# An antibody Fv against an archaeal ArsR family regulator

The target was an archaeal transcriptional regulator of the ArsR family, possibly a single domain of it. The site was mostly helical and rich in charged side chains, with hydrophobic patches between them.

Target sequence: MKKLTVPVLDEKDKEFVETLVNVGLKRNVAKTLVYLANVDETISRDIELGADLRQPEVSIVMRELRDQGWVEEREIKKEGKGRPLKCYKLATSITDIISMLEERKKEEAAVHLENIQKLRNLSDKLK

Starting Fv: VH: EVTLKESGPALVKPTQTLTLTCTFSGFSLSDSGVRVGWIRQPPGKALEWLANIYSSGLKVYNPSLKNRLTISKDTSKNQVVLTMTNMDPVDTATYYCARGGFLPIDVWGQGTMVTVSS VL: DIQMTQSPSSLSASVGDRVTITCLASEDIKNFLAWYQQKPGKAPKLLIYAIDNLQSGVPSRFSGSGSGTDYTLTISSLQPEDFATYYCQQMGEFRRTFGGGTKVEIK

Co-folded model of the target and the binder:
């Protein structure tokens, strides 16, 4: 086999995806991030295949990831005619993304604890 | 009492690099759940978030400005530094540093006006 | 990114009026929304966090409400010190987007 194949998400990658979803990421974002962590650089068609997403879903996810600064893109001129090919890779490491998710969860927990304290104060007024 | 104060040049020429220092007191960046960040406001316009640095050392940047911004901290001096490269007249604004805990921004500095002109 | 559409951009009101300001998020921000007050020449000041929790020292005439994408700040009886510009800020993602602001002026 001389032809390169698009890596697919294995069982460990699927567990990674489910864990990202459990901590609050959209499923298609999580699938794309895990795929991107497994490759150096990729194109939209390979994301469709490797992350098992349809083209419209890839377009939406990549826009979100670009807007957050989690991916960067560059253009490669295609041989022959047509639009330049866009290539993508992670601009923010998976380790940093996990740290960002951790900080977000700490913020969520703080808000919940404030609301619990508010409930205690309100209950003191019920009598 | 928690306070933050911005310092840096009031005037910068186009293409130059801006360096702003936030000096704060009444808290430490070693405190759990603390972050210090930068927000700017062009005259008469809305607030724009630039960057945060967390007590953990995590740095988060506005993606539209990510390639121009660097944030760092010196916990022993109670300082956070923002560097912004390739300044342009559209970057003329009041620059604020601000603290957030586990909650949103709860304490703001007074702000420093930075004008970018030839 | 999550865009915040704040309305109105300005309003005129009299002391004692009920004032309502809205922010619409382009996607669900999971109730992570704050409101700030800014007086001319001053830094913004936190009023309300997590939709409806008043920051310490904020008068009870201020209240917040909403869910999902639709959020509201209400001033039940406007006072002279409330003439200011108000901003919402979403924290539903790491990019902390502000609304365009609402200037509340004396009628």
């Amino acid at each position: 086999m001389k032809k390169l194949t698009v890596p697919v998400l294995d069982e460990k990658d699927k567990e990674f995806v489910e864990t990202l979803v459990n901590v609050g990421l959209k499923r298609n974002v999580a699938k794309t991030l895990v795929y991107l962590a497994n490759v150096d650089e990729t194109i939209s068609r390979d994301i469709e295949l490797g992350a098992d997403l349809r083209q419209p879903e890839v377009s939406i996810v990549m826009r979100e990831l670009r807007d957050q600064g989690w991916v960067e893109e560059r253009e490669i001129k295609k041989e022959g005619k047509g639009r330049p090919l866009k290539c993508y890779k992670l601009a923010t490491s998976i380790t940093d993304i996990i740290s960002m998710l951790e900080e977000r969860k700490k913020e969520e927990a703080a808000v919940h604890l404030e609301n619990i304290q508010k409930l205690r104060n309100l209950s003191d007024k019920l009598k | 009492e928690v306070t933050l104060k911005e310092s840096g040049p009031a005037l910068v020429k186009p293409t130059q690099t801006l360096t702003l220092t936030c000096t704060f007191s009444g808290f430490s960046l070693s405190d759990s759940g603390v972050r210090v960040g930068w927000i700017r406001q062009p005259p008469g316009k809305a607030l724009e978030w630039l960057a945060n640095i967390y007590s953990s050392g995590l740095k988060v940047y506005n993606p539209s400005l990510k390639n121009r911004l660097t944030i760092s901290k010196d916990t022993s001096k109670n300082q956070v530094v923002l560097t912004m490269t390739n300044m342009d007249p559209v970057d003329t604004a009041t620059y604020y540093c601000a603290r957030g805990g586990f909650l949103p921004i709860d304490v703001w500095g007074q702000g420093t006006m930075v004008t970018v002109s030839s | 990114d999550i865009q915040m559409t704040q309305s109105p951009s300005s309003l005129s009101a009299s002391v004692g009026d009920r004032v309502t300001i809205t922010c619409l998020a382009s996607e669900d921000i999971k109730n992570f929304l704050a409101w700030y007050q800014q007086k001319p020449g001053k830094a913004p000041k936190l009023l309300i966090y997590a939709i409806d929790n008043l920051q310490s020292g904020v008068p009870s005439r201020f209240s917040g409400s909403g869910s999902g994408t639709d959020y509201t700040l209400t001033i039940s009886s406007l006072q002279p010190e409330d003439f200011a510009t108000y901003y919402c800020q979403q924290m539903g993602e790491f990019r902390r987007t502000f609304g365009g602001g609402t200037k509340v002026e004396i009628k």

Binder residues carry H: or L: for the heavy or light chain, target residues have no prefix, and numbering is sequential along each chain. Every statement about binding here rests on computed assessments of predicted structures, with nothing measured.

In the starting model, the heavy chain lay against Met100, Glu103 and Lys106, while the light chain reached from Asp67 past Arg104 to Lys118. Both chains formed salt bridges with Glu107.

## The loops around Arg104 and Glu107

Trial 1, L:E93T, was predicted to diminish binding. L:Glu93 in CDR-L3 had only grazed Gln68 and Arg104, and the threonine variant could not be placed reliably. A negative charge near Arg104 may have been useful, but such light contacts explained little.

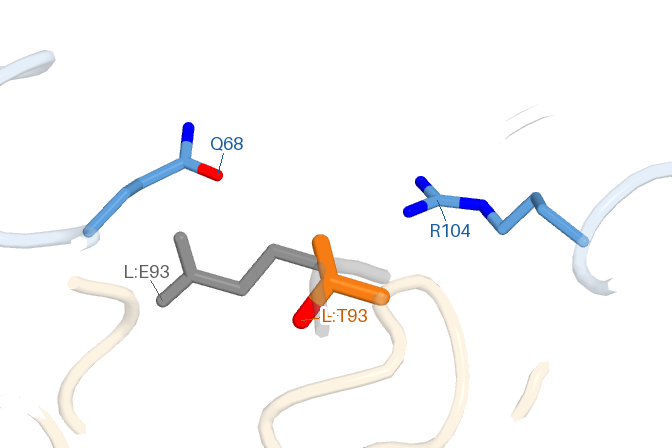
L:E93T laid onto the earlier pose near Gln68 and Arg104, with the old side chain gray, the new one orange and target residues blue. Throughout, dashed lines are the polar contacts of just the one model drawn; the description keeps to bonds found in a majority of the models.

Trial 2 paired H:L58V with L:G92D and left predicted affinity about level. In CDR-H2, valine kept leucine's packing on Ser99 and Met100 and added Glu103. In CDR-L3, aspartate formed a salt bridge with Arg104 in place of glycine's backbone hydrogen bond. New hydrogen bonds also joined H:Tyr54 to Glu107 and H:Ser56 to Glu103, yet brought no net advantage, and the pair was not kept.

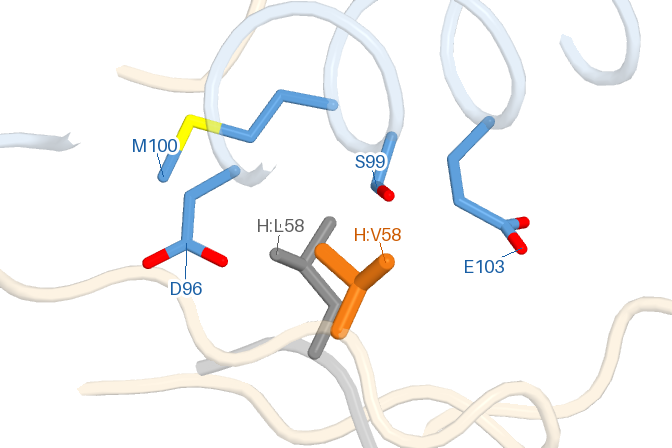
H:L58V beside Asp96, Ser99, Met100 and Glu103.

With H:R35H and L:F32N in trial 3, predicted affinity fell. H:Arg35 in CDR-H1 had formed a salt bridge with Glu107, and L:Phe32 in CDR-L1 had rested against Glu108. The variant had no dependable pose, so the loss of charge could not be separated from the loss of the ring.

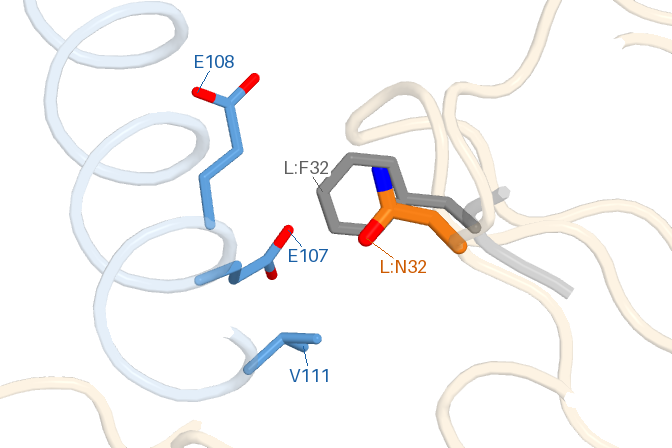
L:F32N laid onto the earlier pose, with Glu107, Glu108 and Val111.

## The heavy-chain loops and neighbouring CDR-L3

Trial 4, H:G33D, was predicted to boost binding. H:Gly33 in CDR-H1 had made no lasting contact, whereas aspartate formed a salt bridge with Lys106. The gain plausibly came from giving that lysine an oppositely charged partner. This variant became the running best.

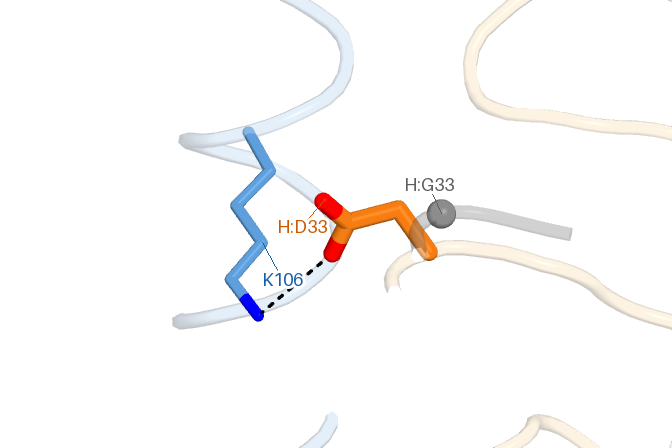
H:G33D beside Lys106.

In trial 5, H:Y54K, predicted affinity fell sharply. The CDR-H2 tyrosine had leaned on Glu103, and the lysine variant found no reliable placement. Although lysine might seem suited to nearby glutamates, a flexible charged chain apparently could not replace the ring's broad surface.

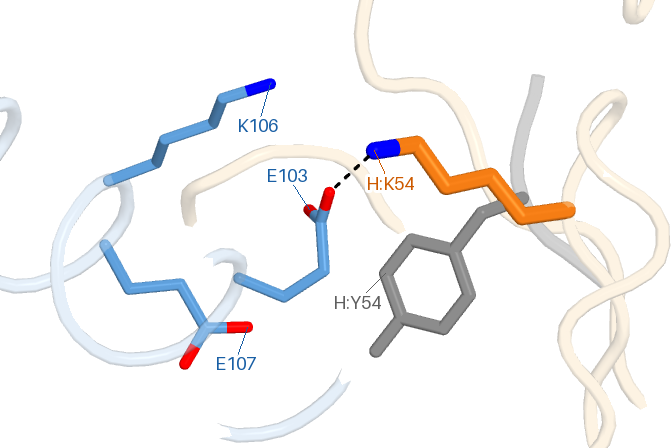
H:Y54K with Glu103, Lys106 and Glu107.

The predicted effect of H:L103Y in trial 6 was neutral. The CDR-H3 leucine had only brushed Val111 and Glu114. Tyrosine settled against Glu107 and Val111, but neighbouring H:Phe102 lost its packing on Lys106, perhaps cancelling the gain. Leucine stayed.

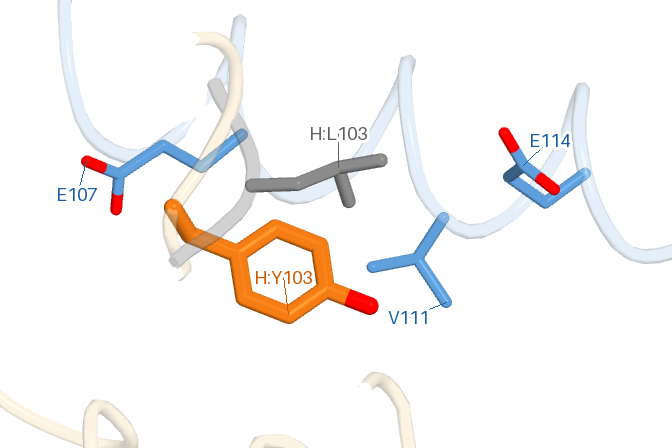
H:L103Y with Glu107, Val111 and Glu114.

Trial 7 combined L:M91S and L:G92K, and the predicted effect was negative. Both CDR-L3 positions kept their backbone hydrogen bonds to Arg104, and L:Phe94 gained contact with Glu103. In the framework, however, H:Pro63 left Asp67 and Gln68, and H:Lys66 lost its hydrogen bond to Thr92. Either the smaller serine or a positive charge near Arg104 could have shifted the fit.

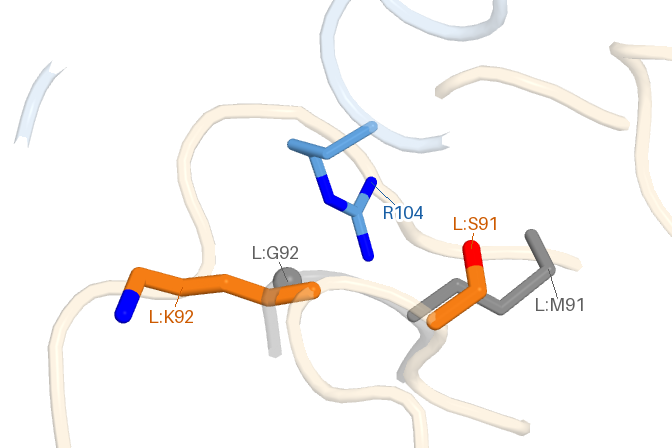
L:M91S and L:G92K beside Arg104.

Trial 8, H:Y54F, left predicted binding essentially unchanged and was not carried forward. Phenylalanine lay against Glu103 as tyrosine had, and L:Arg96 no longer sat close to the like-charged Arg104. Together with trial 5, this suggested that the ring mattered and its hydroxyl was dispensable.

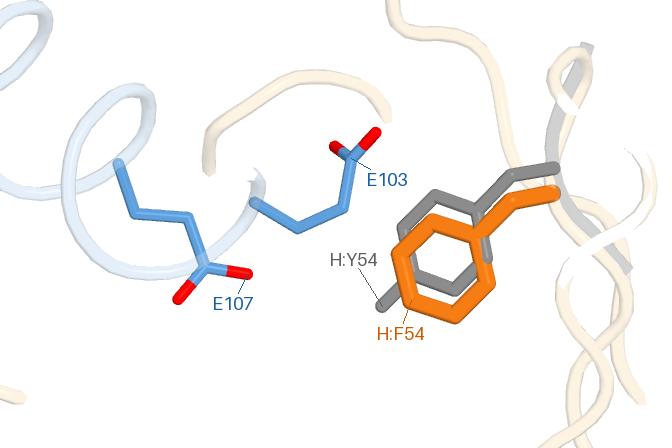
H:Y54F with Glu103 and Glu107.

Predicted affinity held steady with H:D33S and H:L103I in trial 9. Serine gave up the Lys106 salt bridge, isoleucine lost leucine's faint contacts with Val111 and Glu114, and L:Arg96 again parted from Arg104. The contacts did not explain why losing the bridge cost so little; serine may have served adequately, or isoleucine may have compensated. The running best kept H:Asp33 and H:Leu103.

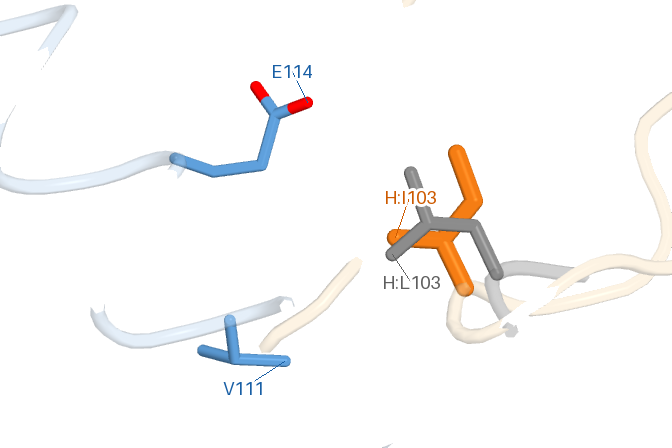
H:L103I near Val111 and Glu114.

## Hydrophobic side chains in CDR-L1, CDR-L3 and CDR-H3

Trial 10, L:F32E, was predicted to diminish binding greatly. In the running best, L:Phe32 spread across Arg104, Glu107, Glu108 and Val111. The variant yielded no trustworthy pose, probably because glutamate removed that flat surface and brought negative charge to an acidic patch.

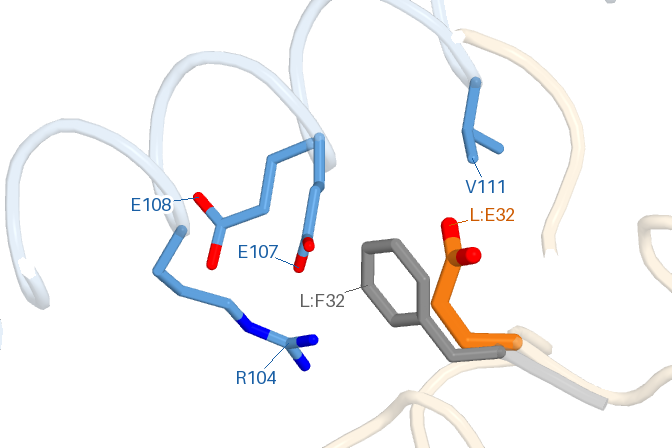
L:F32E laid onto the earlier pose, with Arg104, Glu107, Glu108 and Val111.

Trial 11 made L:M91S alone, and predicted affinity fell. The backbone hydrogen bond to Arg104 disappeared, serine only skimmed Glu107, and H:Pro63 lost contact with Asp67. Since that hydrogen bond had survived in trial 7, a likelier common cause was the loss of methionine's bulk, which may have supported the loop.

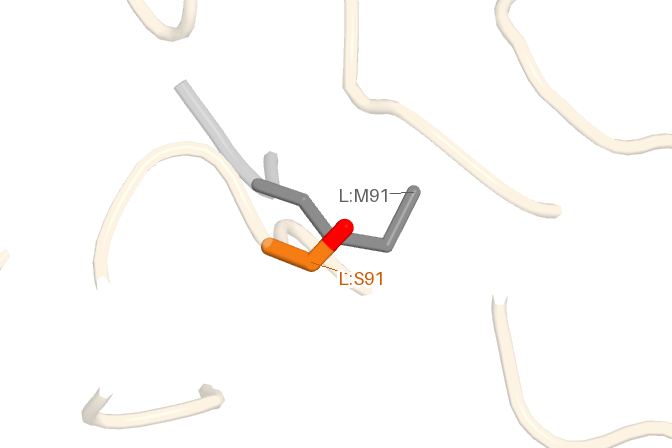
L:M91S, with no target residue close enough to be drawn.

For L:F94I in trial 12, the predicted effect was strongly negative. The CDR-L3 phenylalanine had nestled against Trp70, Met100 and Arg104, while the variant's placement was uncertain. Isoleucine is also hydrophobic, so its shape, branched next to the backbone, may have been the difficulty.

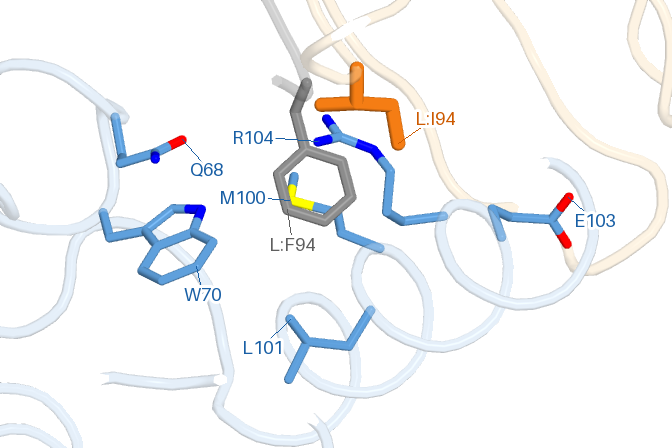
L:F94I among Gln68, Trp70, Met100, Leu101, Glu103 and Arg104.

Trial 13 introduced H:F102E, and predicted affinity fell steeply. H:Phe102 in CDR-H3 had covered Lys106, Glu107 and Ala110, and no dependable pose emerged with glutamate. A carboxylate would presumably be poorly accommodated against Ala110 and Glu107, even with Lys106 nearby.

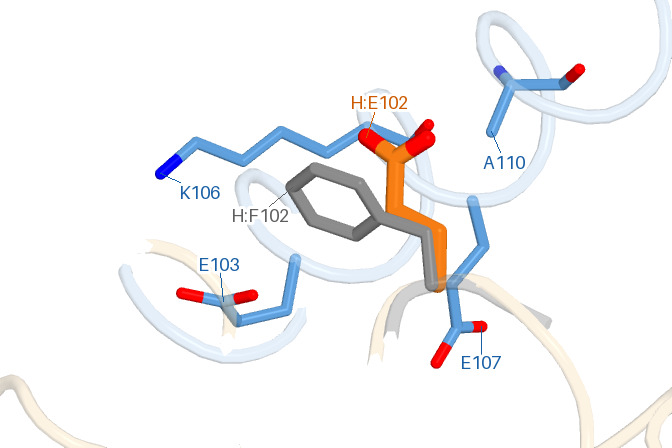
H:F102E laid onto the earlier pose, with Glu103, Lys106, Glu107 and Ala110.

## The light-chain rim and the CDR3 loops

Trial 14, L:F32Y with L:N53R, made little difference to predicted binding. Tyrosine retained only the Arg104 part of phenylalanine's packing. In CDR-L2, asparagine had lightly touched Glu114, Asn115 and Lys118; arginine formed a salt bridge with Glu114 and a hydrogen bond to Asn115, but approached the positive Lys118. Val111 exchanged L:Ala50 for H:Leu103 as a partner, and H:Ser56 hydrogen-bonded to Glu103. Gains and losses may have balanced, and neither replacement was kept.

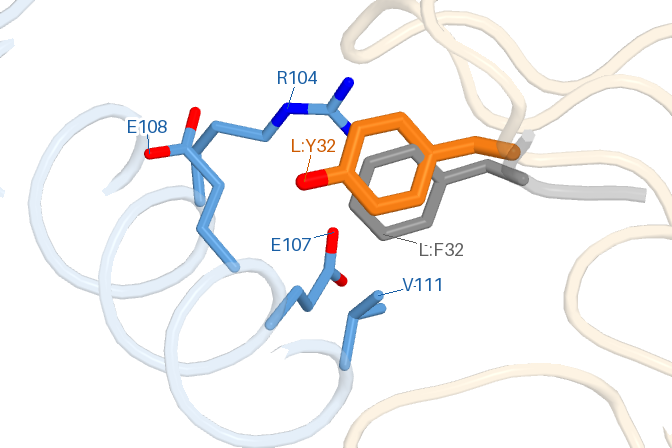
L:F32Y with Arg104, Glu107, Glu108 and Val111.

Together, L:K30Q and L:R96A in trial 15 were predicted to diminish binding. L:Lys30 in CDR-L1 had no stable contact, and glutamine merely grazed Glu108. Alanine in CDR-L3 removed a like charge near Arg104 but also the salt bridge with Glu107, and L:Met91 lost its backbone hydrogen bond to Arg104. Losing the arginine seemed the likelier cause, though it was not tested alone.

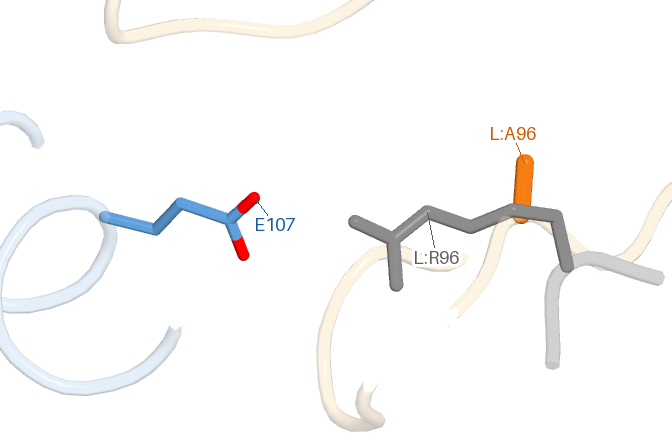
L:R96A near Glu107.

Trial 16 combined H:F102P and L:F94L, and predicted affinity rose markedly. Proline kept phenylalanine's contacts with Lys106, Glu107 and Ala110. Leucine stayed on Met100 but traded Trp70 and Arg104 for Glu103. Elsewhere, L:Arg95 gained packing on Gln68, while H:Arg35 lost its Glu107 salt bridge, H:Val60 left Met100 and H:Pro63 left Asp67. Proline may have stiffened CDR-H3, and leucine may have fitted where isoleucine had not, but neither could be credited separately. Both entered the running best.

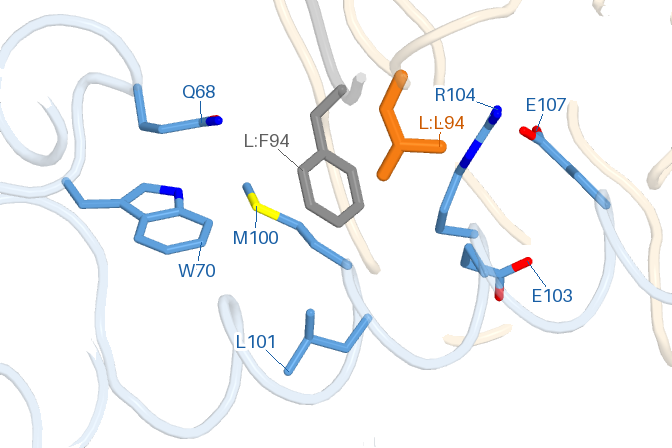
L:F94L among Gln68, Trp70, Met100, Leu101, Glu103, Arg104 and Glu107.

## The whole interface

The best design overall came from trial 16 and carried H:G33D, H:F102P and L:F94L. Its predicted binding was far better than that of the start, and its interface was modelled with moderate confidence.

Final Fv: VH: EVTLKESGPALVKPTQTLTLTCTFSGFSLSDSDVRVGWIRQPPGKALEWLANIYSSGLKVYNPSLKNRLTISKDTSKNQVVLTMTNMDPVDTATYYCARGGPLPIDVWGQGTMVTVSS VL: DIQMTQSPSSLSASVGDRVTITCLASEDIKNFLAWYQQKPGKAPKLLIYAIDNLQSGVPSRFSGSGSGTDYTLTISSLQPEDFATYYCQQMGELRRTFGGGTKVEIK

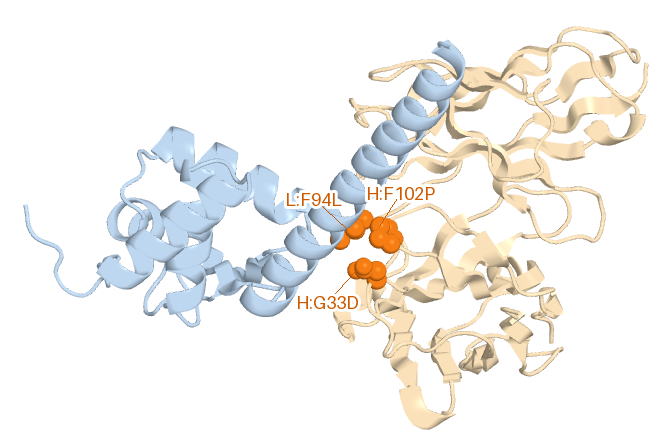
The final complex, with the target pale blue, the binder pale orange and side chains that differ from the start as orange spheres.

Despite the site's many charges, the predictions favored uncharged packing surfaces at its centre: an aromatic ring at H:54 against Glu103, and another at L:32 against Arg104. They favored proline at H:102 over Lys106, Glu107 and Ala110 together with leucine at L:94 on Met100, and methionine over serine at L:91. H:103 appeared more tolerant.

Around this core, the favored design paired H:Asp33 with Lys106 and L:Arg96 with Glu107, although one variant lost the former bridge without penalty. It also retained L:Tyr49 on Glu114 and L:Asp52 on Lys118, neither of which was varied. The predictions argued against lysine at H:54, glutamate at L:32 or H:102, isoleucine at L:94 and threonine at L:93, and extra polar contacts did not reliably raise predicted affinity.